Interviewer: What is the target, and where does the binder sit?

Designer: It is a DUF4397 domain-containing protein from Pedobacter. The site is a face of beta strands and adjoining loops, mixing hydrophobic, polar and charged side chains.

Interviewer: The target sequence is: MVTLKVTINGGIAPLPVKIYVDNLASTNDFRFTRDESFEEPLNLQPGKYSIMVGGKNPENGNTDVSLTGEFIDGPEPQSSFNRSTPVFSVLFFIEV

The starting design, a 79-residue minibinder, is: GRRRRRIRRARYYIDFLRDFYGDDEELKDLEEVFVKIAERFSLTTIIFIFSGLMETVERNPGVTVKELRQLAEELAAEA

In silico complex, binder last:
Amino acid sequence: MVTLKVTINGGIAPLPVKIYVDNLASTNDFRFTRDESFEEPLNLQPGKYSIMVGGKNPENGNTDVSLTGEFIDGPEPQSSFNRSTPVFSVLFFIEV
Amino acid sequence: GRRRRRIRRARYYIDFLRDFYGDDEELKDLEEVFVKIAERFSLTTIIFIFSGLMETVERNPGVTVKELRQLAEELAAEA
């Protein structure tokens, strides 16, 4: 099981956070949005994936993004990020 | 097939930018560039190129869609 956690600090995000999940070997992909901090279990069949998380921070805020679970490989480049830039995007590559 | 999937995904990545730039007409030009990239390159390469665009947006929030299109062309030429 793989769990994506996004914690928005310092206020209310001006735009929904967007999450894009791509299976790198098949057409099996999906995307969703969230209006606030969340922790989301991802039901991933075995395979290689990219996960992109993007959004906008509240003014003077920051966002923590982490991906945890049982991996054959990754997350690459790392399992957690903190972003304080007004617009942010993080990317994980994993094998499960 | 896989080519159609890559093209669909390229369009989704440009649609991702629409949240930040709104209805900027230059997004159509950027989308056309990304579709051509998707015709030539693997999904992984498309993702890396888009990640480079987003890194630029993060570091320079004033970057224009036209500048992002130019960067996408440069990154594709290096791939």

How should we read the results?

Designer: Every structure and binding effect here, however plausible, is computed rather than measured. Each round compares a substitution in the binder with the template, the best design so far.

Interviewer: What does Y12N, in helix 1, do?

Designer: It is predicted to bind more tightly and becomes the template. Tyr12 lies against target Tyr20 and Arg31. Asn12 keeps a backbone hydrogen bond to Tyr20 and hydrogen-bonds to Arg31, so a small amide may suit that arginine better than a ring does.

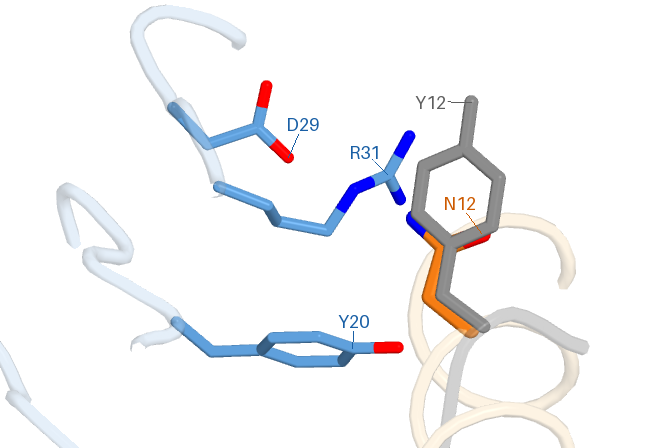
Y12N beside target Tyr20, Asp29 and Arg31, with the old side chain gray, the new one orange and target residues blue. In every panel, a dashed line is a polar contact in that particular model; a bond that most other predictions lack is treated as absent in the text.

Interviewer: And M54V, in helix 3?

Designer: A large predicted loss, so Met54 stays. Both residues rest on target Ser89, but valine is shorter and branches near the backbone, which may fit poorly. Helix 1 contacts also rearrange, with binder Arg5 gaining salt bridges and Phe16 leaving target Met52.

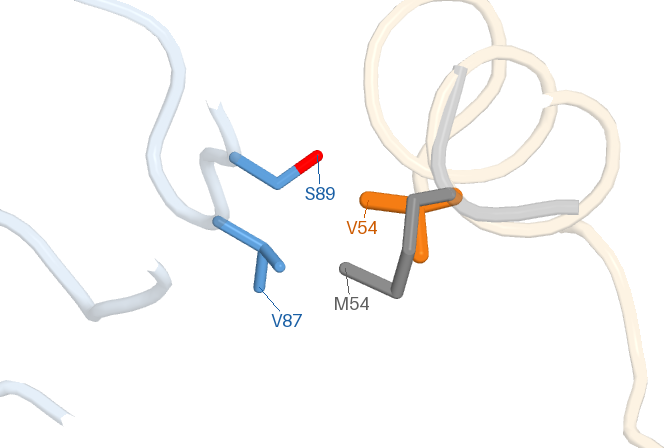
M54V with target Val87 and Ser89.

Interviewer: What about E58K, further along that helix?

Designer: It underperforms badly in silico. Glu58 forms a salt bridge with target Arg83, packs against Phe88 and hydrogen-bonds to Ser89. Lysine still binds the Ser89 backbone but loses the bridge and the Phe88 contact. A positive charge near Arg83 probably adds to the cost.

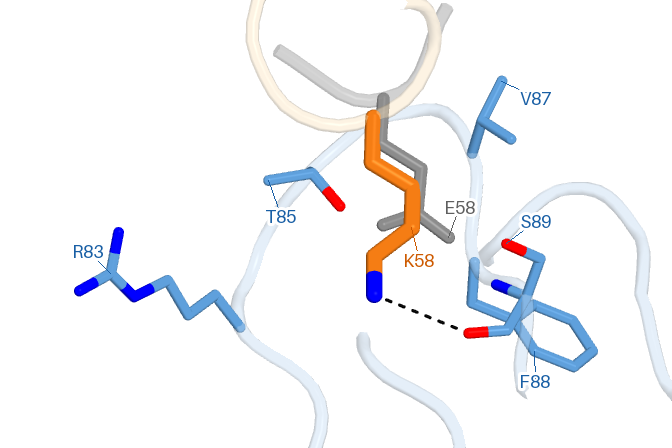
E58K with target Arg83, Phe88 and Ser89.

Interviewer: How does R5N, in helix 1, fare?

Designer: It brings a predicted gain and joins the template. Arg5 hydrogen-bonds to the backbone of target Ala25 and Ser26 and leans on Ser26 and Thr27. Asn5 keeps only the Thr27 contact, and binder Arg9 loses some packing too, so the contacts don't explain the improvement.

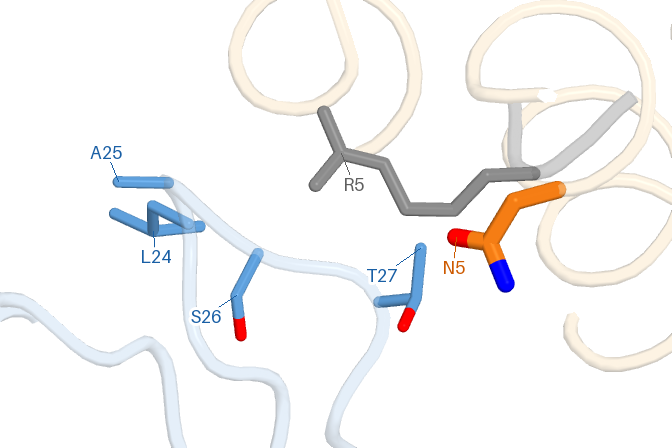
R5N beside target Ala25, Ser26 and Thr27.

Interviewer: What happens with F50Q, in helix 3?

Designer: It is predicted to bind far more weakly. Phe50 packs against target Met52, which glutamine hardly reaches. The binder shifts, and its Asn5 and Arg9 lose contacts with the target's Ser26 and Thr27 loop. The ring on the methionine probably helps seat the binder.

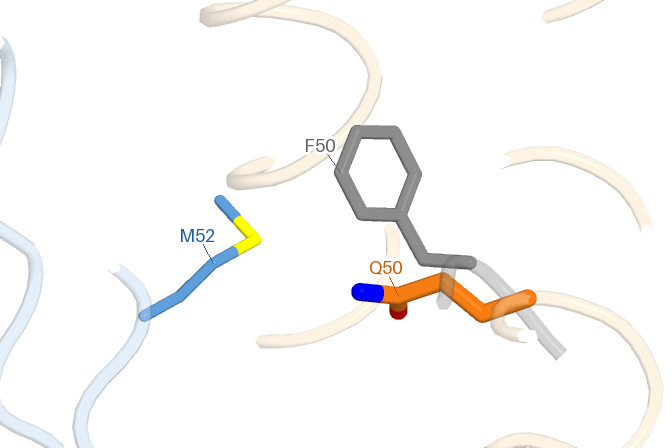
F50Q with target Met52.

Interviewer: And M54L?

Designer: The predicted loss is large. Leucine keeps the contact with target Ser89 and adds Met52, yet that doesn't help. Since valine also loses, the position may need methionine's flexible, unbranched shape.

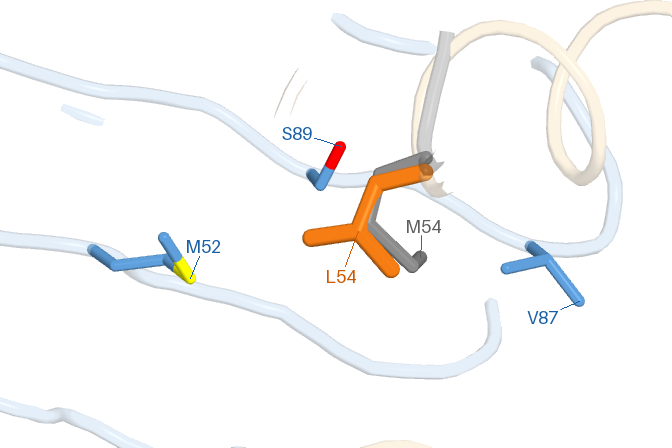
M54L with target Met52, Val87 and Ser89.

Interviewer: What does R8K do in helix 1?

Designer: Predicted binding is about the same, and Arg8 stays. Either residue forms a salt bridge with target Asp29, suggesting that the charge matters more than the group carrying it.

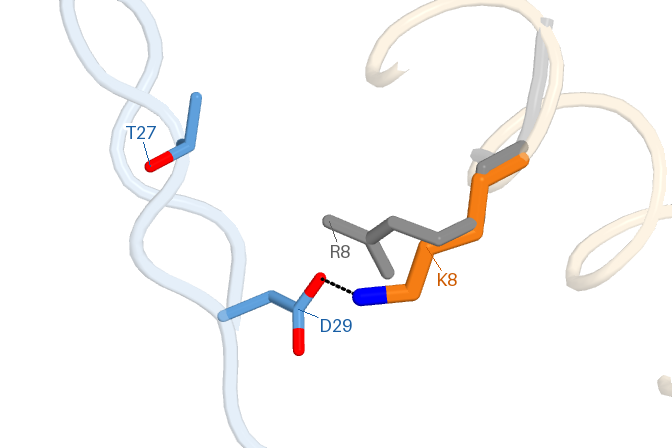
R8K with target Thr27 and Asp29.

Interviewer: How about E58Y?

Designer: It underperforms by a wide margin in silico. Tyrosine hydrogen-bonds to target Arg83 and lies against it and Ser89, but glutamate's salt bridge, Phe88 packing and bond to the Ser89 backbone are gone. A neutral hydroxyl seems a poor replacement for the carboxylate.

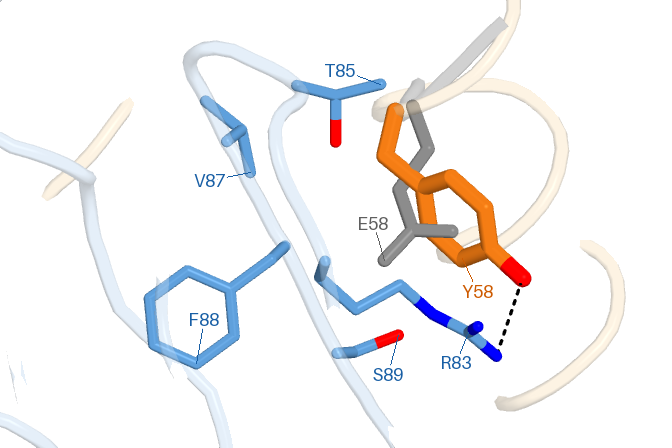
E58Y with target Arg83, Phe88 and Ser89.

Interviewer: And E58L?

Designer: This is predicted to bind much more weakly. Leucine preserves the packing on target Phe88 but cannot pair with Arg83 or hydrogen-bond to Ser89 through its side chain. Packing alone appears insufficient.

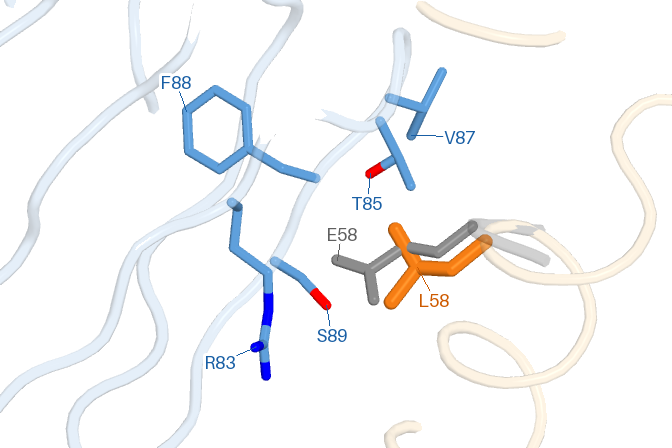
E58L with target Arg83, Phe88 and Ser89.

Interviewer: What about V33A, in helix 2?

Designer: The prediction is essentially unchanged, so Val33 remains. Neither residue makes steady contact with the target, which probably explains why.

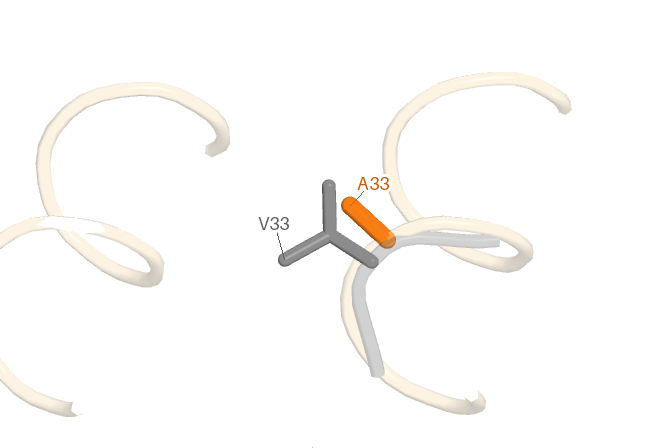
V33A, with no target residue close enough to be drawn.

Interviewer: How does I47F, in helix 3, turn out?

Designer: As a large predicted loss. Ile47 sits on target Leu91, and phenylalanine reaches Phe93 as well. Meanwhile, binder Arg9 loses its salt bridge to target Asp22 and its hold on Thr27. The bulkier ring may disturb how helix 1 sits, despite new contacts elsewhere.

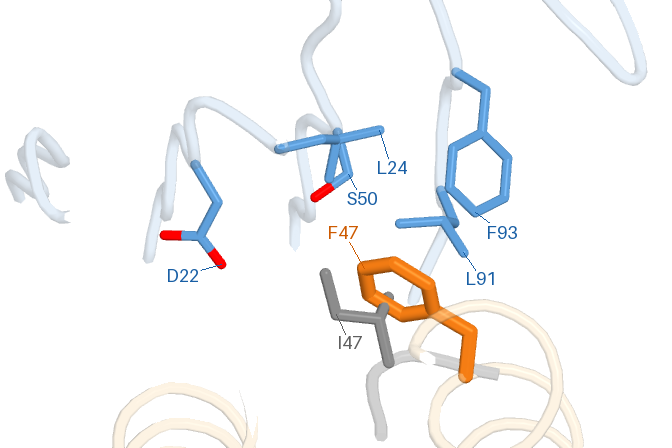
I47F with target Asp22, Leu91 and Phe93.

Interviewer: And L43M, on the same helix?

Designer: It outperforms the template in silico and is carried forward. Leu43 packs against target Leu24, whereas Met43 only grazes it. Binder Asn5 gains a hydrogen bond to the Thr27 backbone and Tyr13 settles against Asp22, while Arg9 loses its Thr27 hydrogen bond and trades its Asp29 salt bridge for packing. The benefit may be indirect, but these mixed changes leave the cause unclear.

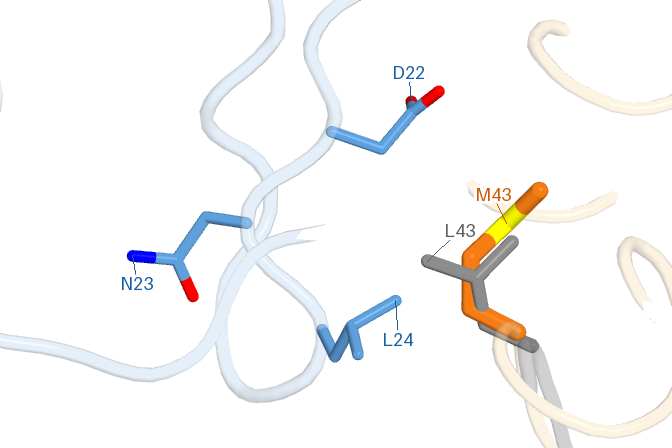
L43M with target Asp22, Asn23 and Leu24.

Interviewer: What does E58L do on this template?

Designer: It again gives a large predicted loss. Glu58 holds target Arg83, Phe88 and Ser89 as before, but the leucine variant has no reliably modelled position on the target, so its contacts can't be read.

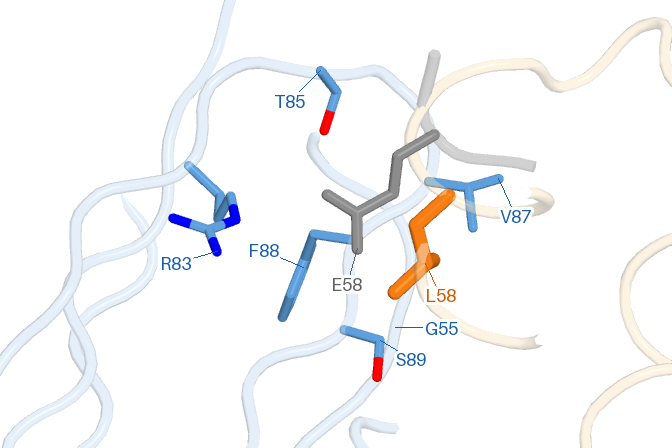
E58L laid onto the earlier design's pose, with target Arg83, Phe88 and Ser89.

Interviewer: What about I47M?

Designer: It is predicted to bind more weakly. In this template Ile47 touches target Asp22, Ser50 and Leu91. Methionine keeps Leu91 and reaches Phe93 but leaves the others, and binder Arg8 comes close to the like-charged target Arg31. As with phenylalanine, a longer reach seems less useful than isoleucine's compact fit.

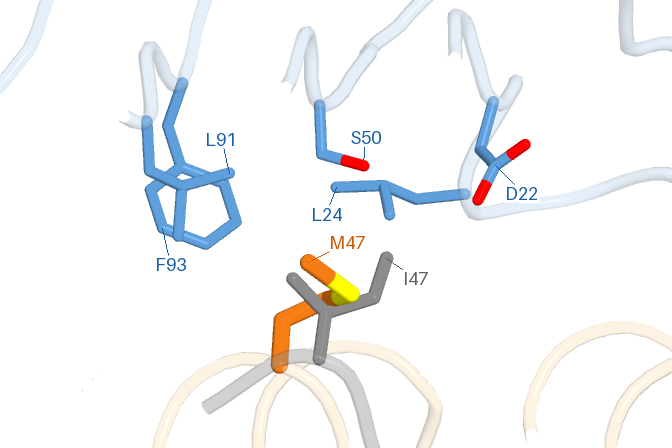
I47M with target Asp22, Ser50, Leu91 and Phe93.

Interviewer: And R2Q, in the binder's opening loop?

Designer: No real change is predicted, so Arg2 stays. It only brushes target Thr27, and glutamine is similarly loose against Ala25, Ser26 and Thr27. The charge seems to add little here.

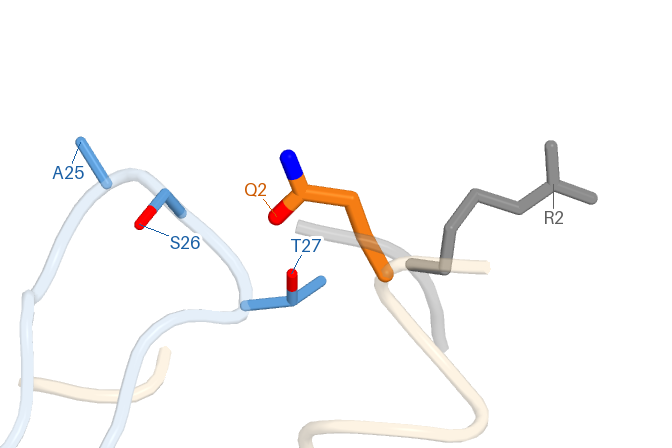
R2Q with target Ala25, Ser26 and Thr27.

Interviewer: How does R2M compare?

Designer: It is level with the template in silico and isn't kept. Methionine swaps the faint touch on target Thr27 for packing on Ser26, and binder Asp19 and Ile47 pick up contacts, with no apparent benefit.

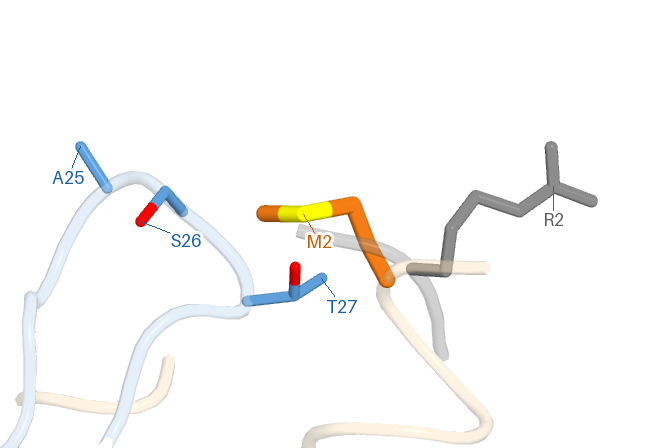
R2M with target Ala25, Ser26 and Thr27.

Interviewer: What does T44E do in helix 3?

Designer: Predicted binding holds steady, and Thr44 stays. Threonine skims target Leu24 and Phe93, while glutamate packs against both. Placing a charge beside these hydrophobic residues may offset the closer fit.

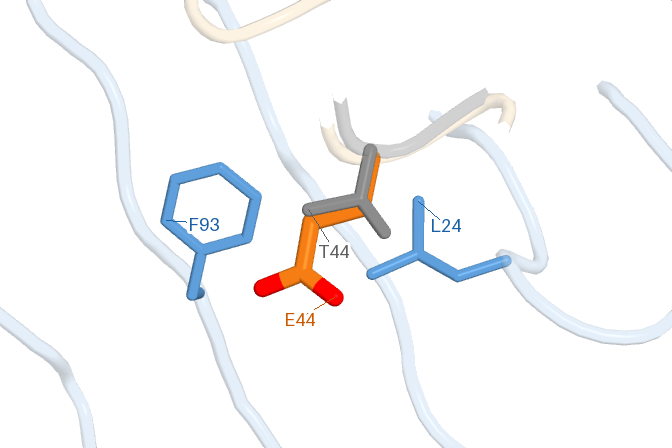
T44E with target Leu24 and Phe93.

Interviewer: Which design comes out best overall?

Designer: The one combining Y12N, R5N and L43M. It is predicted to bind far more tightly than the start, with a confidently modelled interface. Its sequence is: GRRRNRIRRARNYIDFLRDFYGDDEELKDLEEVFVKIAERFSMTTIIFIFSGLMETVERNPGVTVKELRQLAEELAAEA

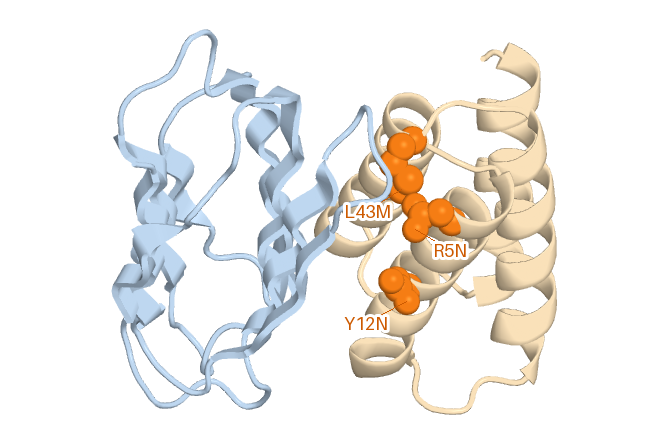
The final complex, with the target pale blue, the binder pale orange and side chains that differ from the start as orange spheres.

Interviewer: So what does this target want from a binder?

Designer: The predictions favor two helices laid across its strands. On helix 3, they call for acidic Glu58 facing target Arg83 and Ser89, aromatic Phe50 on Met52, unbranched Met54 on Ser89 and compact Ile47 on Leu91. They also prefer methionine to leucine at position 43.

On helix 1, they favor asparagine at positions 5 and 12, near target Thr27 and Tyr20, and accept either arginine or lysine at 8, opposite Asp29. Other binder residues fill out the modelled interface but go untested: Arg9 and Asp19 pair with target Asp22 and Lys18, Tyr13 and Phe16 cover Tyr20 and Met52, Phe20 and Val57 meet Val87, and Phe48 rests on Phe93.

Binder positions 2, 33 and 44 tolerate the changes tried. The predictions argue against removing the acid at 58, making 50 polar, branching 54 or lengthening 47, and against assuming that extra contacts mean a better design.